The site on the methylated-DNA--[protein]-cysteine S-methyltransferase from Thermovirga posed a problem of mixed chemistry. Its helices and loops placed leucine, proline and aromatic side chains among charged groups and exposed backbone, so a binder had to cover greasy surface without stranding the polar atoms beside it. The binder was a nanobody of 118 residues, numbered here sequentially along the chain, as is the target, with no antibody numbering scheme. All complexes were computer models, and every binding outcome was a prediction drawn from them, not a measurement.

Target sequence: MVKLKVIPENTQLAKCCLSSSLGTWWVVWSDEGIVRTTTTNDERFRSIQESNPPDWLKCAWRDFWNGHKVDVVFCAYKKPQPFTMKVYETVYSIPFGSTLTYKEVAYLAGNVRASRAVGTIMRSNPWALFVPCHRVVGSDGSMRGYGGPEGIELKKALLAFERTLRLDN

Starting nanobody: QVQLQESGGGLVQPGGSLRLSCAASGSTISNDFVGWYRQVPGKERELVATISSDGTTNFADSARGRFTISRGNAKNTVYLQMNNLKPEDTAVYYCWSFSTRGGGPRTWGQGTQVTVSS

The two are predicted to dock like this:
């Protein structure tokens, strides 16, 4: 179940840079939960003070990279549309090392004709890794989204990492 | 590890009905995503029906109004009821399940043949 909290625009934010085997990530957070995960220092959050991550975020980071399901609160400035929430719930349920197709996500989220909309929602996913949009692939195995061609290489690397760790566990 | 076995296929006349079963062993699938694909030789497989962990069901346009999907939790089984069958429903039907609690790849059954012929 995705735990989502709507936060006011004036909410106090912090950010940090966290390391992984696949490079560094920026995480923006509030006292209520995760606001954004990205590979770049997002322009929208440039003025936010860097701070040490709280214990719950350190634990979430460790759990994700060890292949465990991560139980965190996700923050948004406005409540997503009902279908968008069903897509996030469906994608959040994809286990480490597994994938679903865009069409399968559309079916499971309740709109069989919405595969393109699923793709758009995944490209706009604010909580990369924790809502694991990298686990959604084309029916022919094709990789799309994730910030264009460079993001496709990262998506491939994430899936390969997860596949390797799953086999070792 | 979950293992899936399909059954209930066979030969049926146009307009007839079949109920396919996807029986699971090794672990419960009552809270899993479960779906059915079908495949005609030489064509790409088609996603026909799904049942989500919360019980939401969806169907391809080709199946809507004729097929239903349900869980038999006491028997750890998912059913695909197919009514008003047409020759174009002829295919091998595969069930799959996808755990929402654990890791690992989705599980596939071996398939069951459905033939709709006069």
């Amino acid at each position: 179940m995705v735990k989502l909290k709507v936060i006011p625009e004036n909410t106090q934010l912090a950010k940090c840079c966290l390391s992984s085997s696949l490079g560094t990530w920026w995480v923006v957070w509030s006292d209520e939960g995760i606001v954004r995960t990205t590979t770049t220092n997002d322009e929208r959050f440039r003025s936010i003070q860097e701070s040490n991550p709280p214990d719950w975020l350190k634990c979430a980071w460790r759990d994700f990279w060890n292949g465990h399901k991560v139980d965190v609160v996700f923050c948004a400035y406005k409540k997503p549309q009902p279908f968008t929430m069903k897509v996030y719930e469906t994608v959040y349920s994809i286990p480490f090392g597994s994938t679903l197709t865009y069409k399968e996500v559309a079916y499971l989220a309740g709109n069989v004709r919405a595969s393109r909309a699923v793709g758009t929602i995944m490209r706009s996913n604010p909580w990369a890794l924790f809502v694991p949009c990298h686990r959604v692939v084309g029916s022919d195995g094709s990789m799309r989204g994730y910030g264009g061609p460079e993001g496709i290489e990262l998506k491939k690397a994430l899936l390969a990492f997860e596949r390797t760790l799953r086999l070792d566990n | 590890q979950v293992q899936l076995q399909e059954s209930g296929g066979g030969l049926v006349q146009p307009g007839g009905s079949l109920r396919l079963s996807c029986a699971a062993s090794g672990s419960t699938i009552s809270n899993d995503f479960v779906g059915w694909y079908r495949q005609v030789p030489g064509k790409e497989r088609e996603l026909v029906a799904t049942i989500s962990s919360d019980g939401t069901t969806n169907f391809a346009d080709s199946a809507r109004g004729r097929f239903t999907i349900s869980r038999g939790n006491a028997k750890n089984t998912v059913y695909l009821q197919m009514n008003n069958l047409k020759p174009e429903d002829t295919a091998v039907y595969y069930c799959w399940s996808f755990s929402t609690r654990g890791g690992g790849p989705r599980t596939w059954g071996q398939g069951t043949q459905v033939t709709v012929s006069s």

In the starting model, the binder's F33 and F98 lay against nonpolar surface around target L100, while its L47, T50 and N58 gathered around target Y107. Binder D54 paired with target K86, and binder Y37 and R106 both met target E104. Each variant was built on the best design so far and compared with it. That design, called the reference, was at first the starting nanobody.

Under R106->Y, in the binder's CDR3, predicted binding was far worse. The arginine had formed a salt bridge with target E104 and a hydrogen bond to the backbone of target T99. The variant could not be placed on the target with confidence, so its new contacts were unknown. Tyrosine can donate a hydrogen bond but has neither the positive charge nor the flexible reach of arginine, which probably left the glutamate less well partnered.

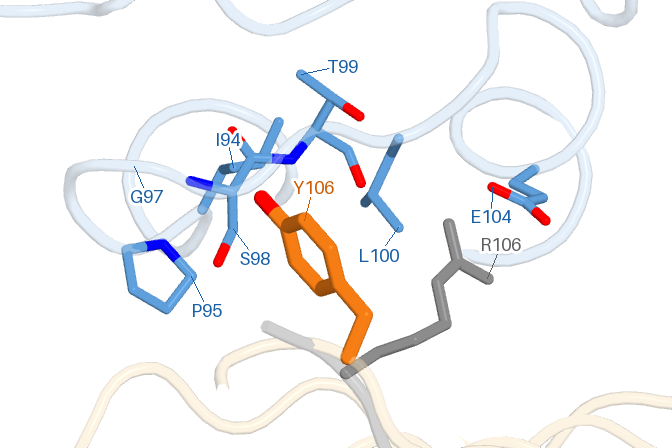
R106->Y laid onto the earlier design's pose near target T99, L100 and E104, with the old side chain gray, the new one orange and target residues blue. Each close-up shows one of several predicted models, with close polar atoms joined by dashes; some don't hold up in repeat predictions, and the text doesn't count them.

The variant with F33->L in CDR1 and G102->Y in CDR3 gave a large loss in predicted affinity. Binder F33 had rested against target T90, S93, L100 and L108, whereas binder G102 had only grazed target P95. No reliable complex emerged. A smaller side chain at 33 or a bulky one in the CDR3 loop could each have been responsible, and this pair alone could not separate them.

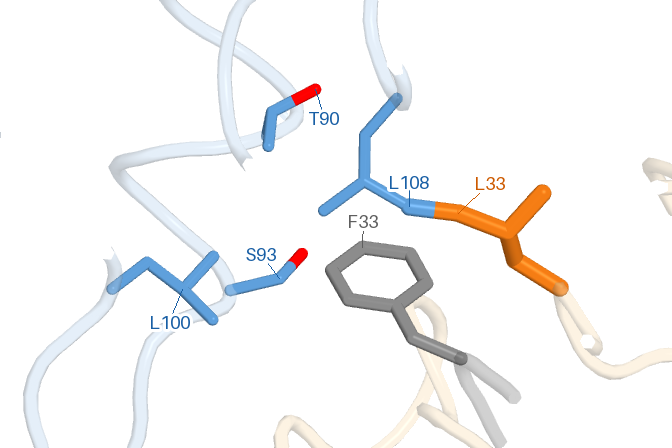
F33->L with target T90, S93, L100 and L108.

The N58->R mutant, altered in CDR2, was expected to bind much less avidly than the reference. The asparagine had hydrogen-bonded to the backbone of target Y107 and fitted against Y107, G110 and V112. The model offered no trustworthy placement for the arginine variant. A short amide suits backbone that lies close at hand, and a long, charged side chain plausibly overshot that partner or crowded the turn.

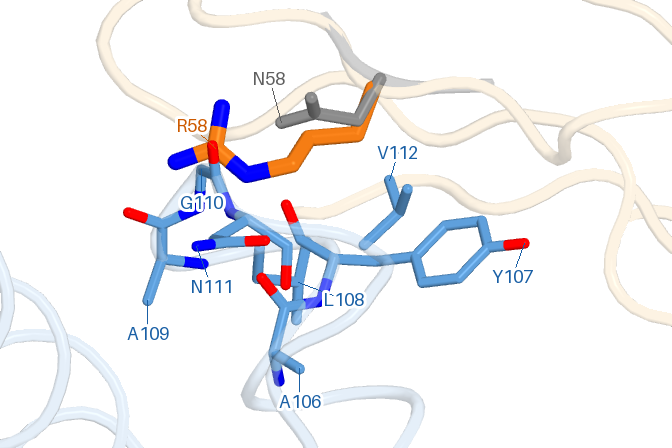
N58->R laid onto the earlier design's pose, beside target Y107, G110 and V112.

After F33->L alone, the binder was predicted to hold the target far more loosely than the reference did. Again there was no dependable pose, so this replacement was enough to do the damage without G102->Y. Leucine kept the hydrophobic character, which suggested that the patch formed by target T90, S93, L100 and L108 needed the breadth of a flat ring as well.

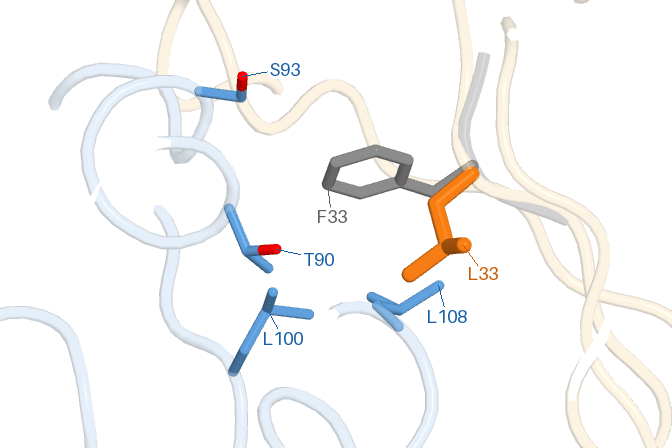
F33->L laid onto the earlier design's pose, among target T90, S93, L100 and L108.

Under F33->M together with D54->S in CDR2, computed binding was much weaker. The pair removed both the ring beside target L100 and L108 and the binder's salt bridge to target K86, and the resulting complex was too uncertain to read. Methionine is flexible but narrow, and serine cannot balance a lysine's charge. The result agreed with a need for a ring at 33, though it did not reveal what the aspartate was worth.

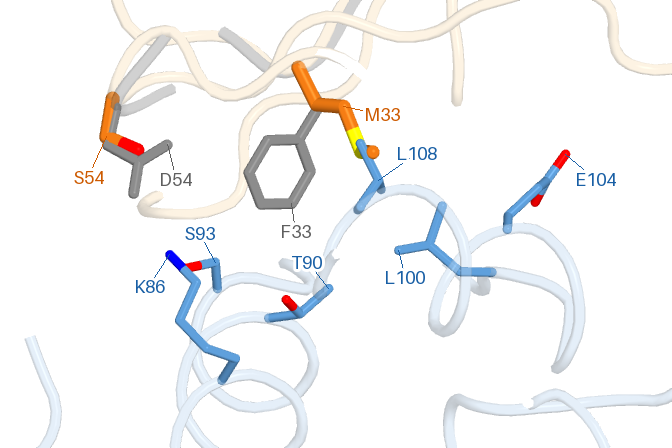
F33->M and D54->S laid onto the earlier design's pose, with target K86, T90, L100 and L108.

Combining T50->S in CDR2 with F98->L in CDR3 brought a steep loss in predicted affinity. Binder T50 had touched target Y107 and L108, and binder F98 had covered target I94, P95, S98 and L100. The variant found no convincing position on the target. Both replacements trimmed nonpolar surface, a methyl group in one case and an aromatic ring in the other, so looser packing was a reasonable inference, but neither could be singled out.

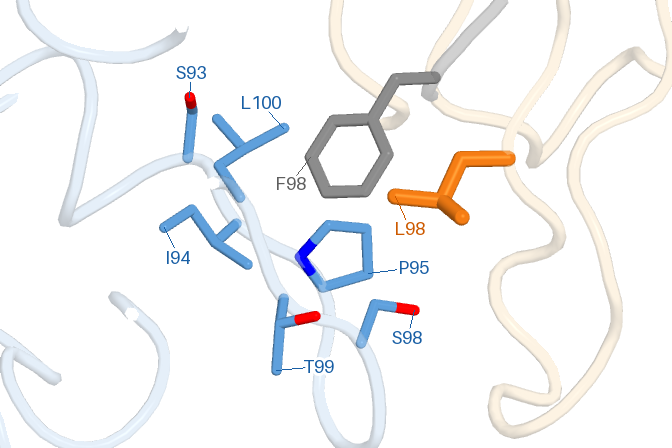
F98->L with target I94, P95, S98 and L100.

The double mutant G102->R and G103->N, both in CDR3, was expected to bind more avidly than the reference. Binder residue 102 only brushed target P95, before and after. At 103, where glycine had skimmed target P95 and F96, asparagine hydrogen-bonded to the backbone of target G67 and leaned on F96. Binder F98 also gained contact with target T99, and binder G104 made a backbone-to-backbone hydrogen bond with target F96. The loop seemed better seated, although the credit belonged to the pair. This variant became the reference.

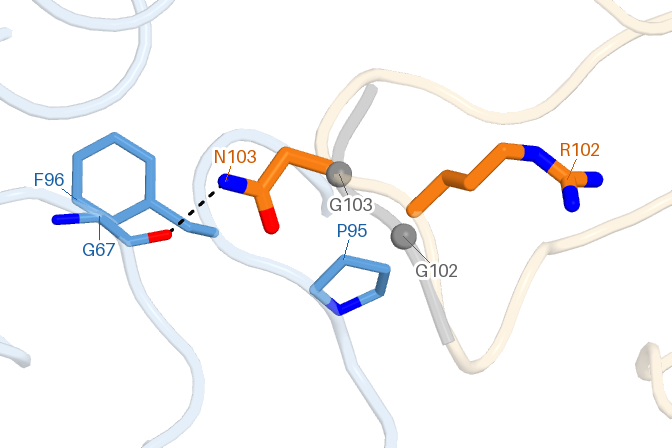
G102->R and G103->N with target G67, P95 and F96.

After N103->Y, the binder's predicted hold was looser than that of the new reference. Tyrosine kept the bond to the backbone of target G67 and the contact with F96, and added a bond to the backbone of target K69 and packing against G67. Elsewhere, however, binder F33 lost target L100, binder F98 lost target T99, and binder G104 lost its bond to target F96. The ring may have bought its local contacts by shifting the rest of the interface, and it was not kept.

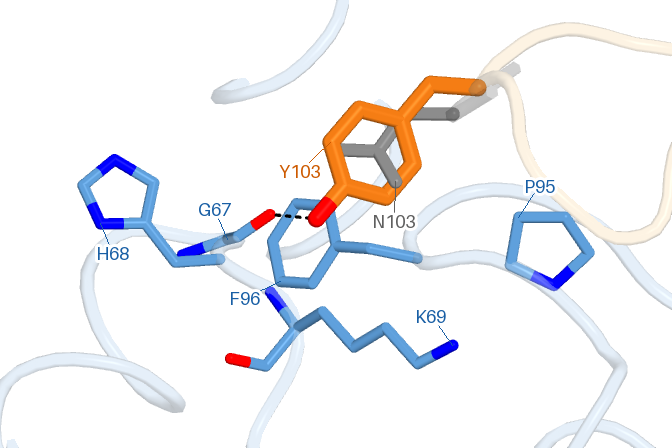
N103->Y with target G67, K69 and F96.

Under S52->Y in CDR2, predicted binding fell sharply. The serine hydroxyl had hydrogen-bonded to the backbone of target L108, and the tyrosine variant yielded no credible complex. Tyrosine also has a hydroxyl, but carries it at the far end of a rigid ring. With the target backbone so near, there was probably too little room.

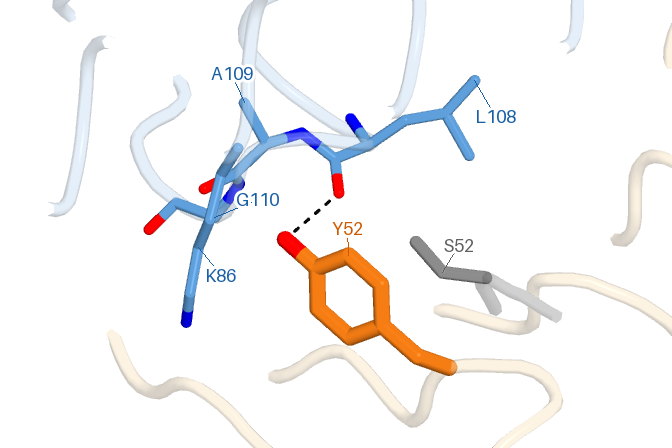
S52->Y with target K86, L108, A109 and G110.

The variant pairing F59->T in CDR2 with R102->M in CDR3 showed a gain in predicted affinity. Binder residue 59 remained on the fringe of target Y107 and V112, and residue 102 on the fringe of target P95, while the backbone bond between binder G104 and target F96 disappeared. These contacts did not explain the gain, and neither replacement was tested alone. Both were carried forward in the new reference.

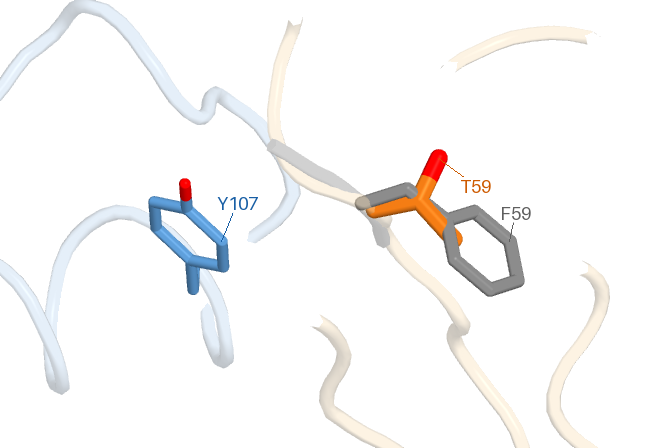
F59->T beside target Y107.

The mutant with S52->G and F98->H was expected to bind about as well as the reference, but it sat in a different pose. Binder S52 had by now been resting against target L108, whereas the glycine only approached target P95. Binder F98 had spanned target I94, P95, S98, T99 and L100, whereas the histidine hydrogen-bonded to and lay against S98 alone. Because the binder had moved, the tie did not show that these residues were interchangeable in the original arrangement. The reference stayed as it was.

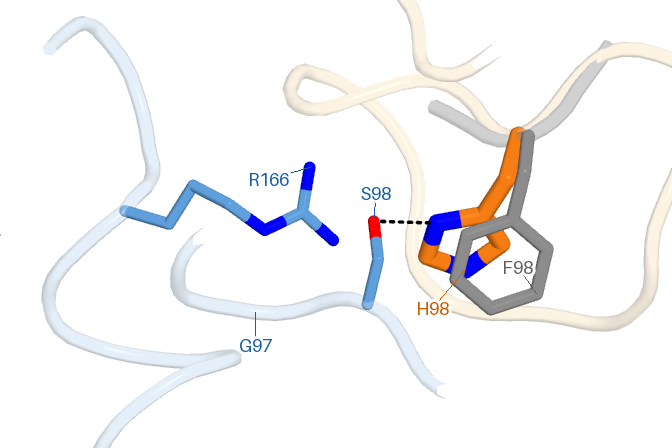
F98->H with the old binder laid onto the new pose, near target G97, S98 and R166.

After N103->Y, now on the background containing T59 and M102, the binder was predicted to hold on about as tightly as the reference. Asparagine had bonded to the backbone of target G67 and F96. Tyrosine kept the G67 bond and the packing on F96, and gave up the F96 bond while reaching target R166. The trade appeared even, and the replacement was not adopted. Its cost evidently depended on the surrounding sequence, but in neither setting did the larger side chain help.

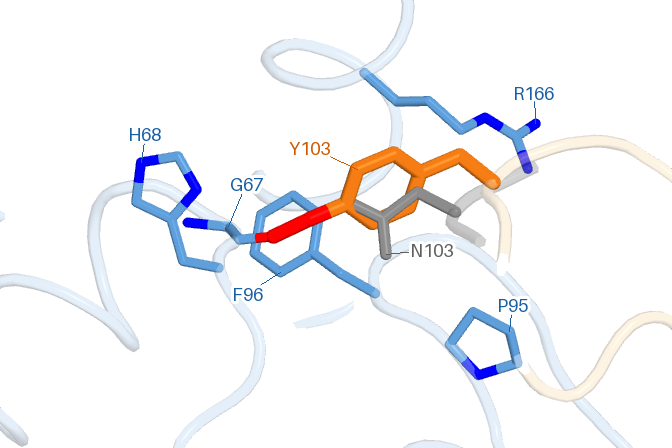
N103->Y with target G67, F96 and R166.

Under N58->D and R106->K together, modelled binding was far worse, with no pose firm enough to interpret. Aspartate matches asparagine in size but lacks its hydrogen-bond donor, which could have mattered at the backbone of target Y107. Lysine keeps a positive charge but lacks the broad guanidinium group with which arginine could serve target E104 and the T99 backbone at once. Either of these conservative-looking replacements might have caused the loss.

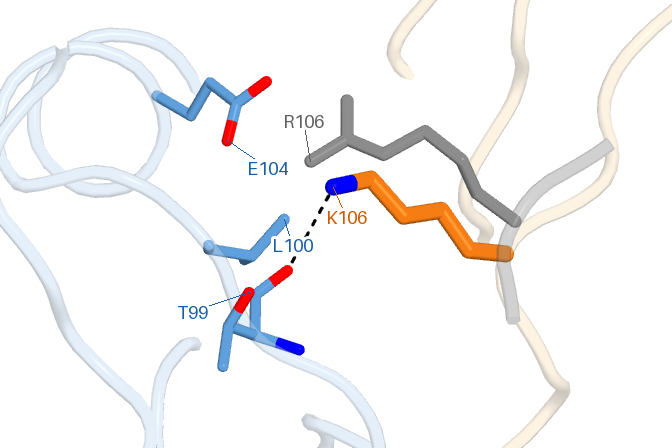
R106->K with target T99, L100 and E104.

The variant carrying F33->T and N103->W suffered a large drop in predicted affinity and could not be docked with any certainty. Threonine was small and partly polar where the binder's ring had met target T90, S93, L100 and L108. Tryptophan put a bulky group where asparagine had bonded to the backbone of target G67 and F96. The earlier result for F33->L made position 33 a likely cause, leaving the effect of tryptophan unresolved.

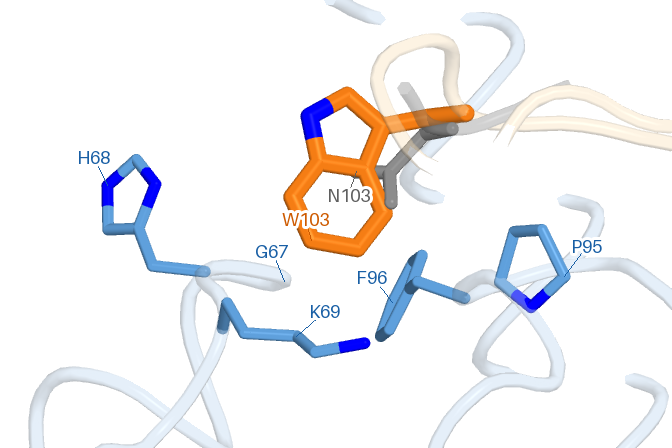
N103->W with target G67, K69, P95 and F96.

The N103->G mutant was expected to bind more avidly than the reference, and it was adopted. Restoring the starting glycine gave up the hydrogen bonds to the backbone of target G67 and F96, leaving only glancing contact with target P95, F96, S98 and R166. The contacts did not account for the improvement, though glycine may have let the loop settle with less strain. At least beside M102, the asparagine's bonds were dispensable.

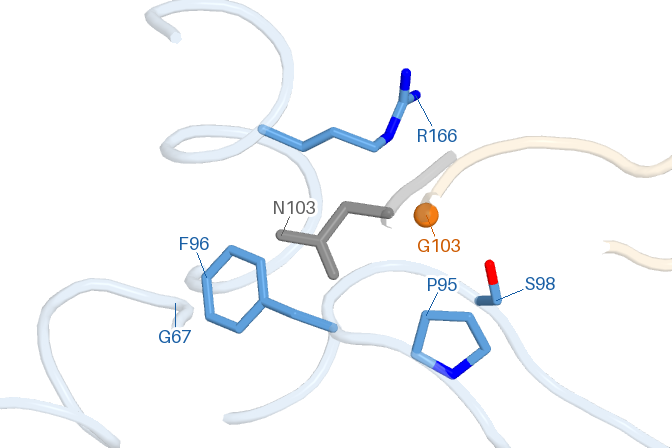
N103->G with target G67, P95, F96, S98 and R166.

That variant was the best design overall. It differed from the start only by F59->T and G102->M, yet its predicted binding was far better and its modelled interface was confident.

Final nanobody: QVQLQESGGGLVQPGGSLRLSCAASGSTISNDFVGWYRQVPGKERELVATISSDGTTNTADSARGRFTISRGNAKNTVYLQMNNLKPEDTAVYYCWSFSTRMGGPRTWGQGTQVTVSS

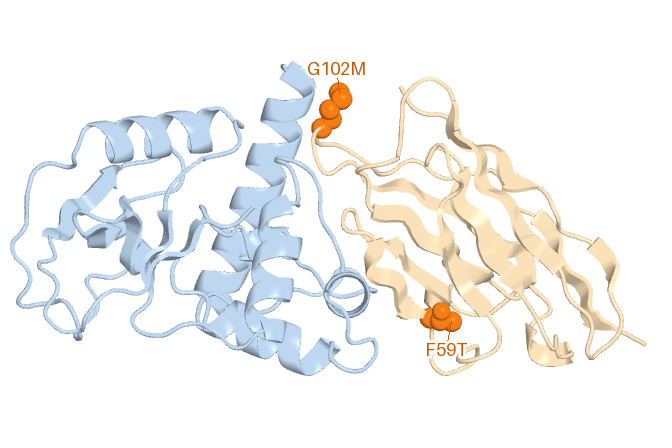
The whole final complex, with the target pale blue, the binder pale orange and the side chains that differ from the start as orange spheres.

Taken together, the predictions favored keeping the central contacts and varying the rim. The clearest preferences, each backed by a single replacement, were for binder F33 as a broad ring over target T90, S93, L100 and L108, R106 as a cation for target E104, and N58 as a short neutral amide at the backbone of target Y107. Binder F98 on the target's I94-to-L100 stretch, T50 against target Y107 and L108, and D54 opposite target K86 were also retained, though they were only ever changed in pairs. The framework contributed untested contacts: binder Y37 bonded to target E104, L47 and A60 lay against target Y107, and D61 paired with target R113, which also had the like charge of binder R64 nearby.

At the rim, the predictions favored threonine at binder position 59 together with methionine at 102, glycine at 103 and a small residue at 52. They argued against shrinking the ring at 33, removing the charge at 106, placing large side chains at 52 or 58, and enlarging 103 merely to collect more contacts.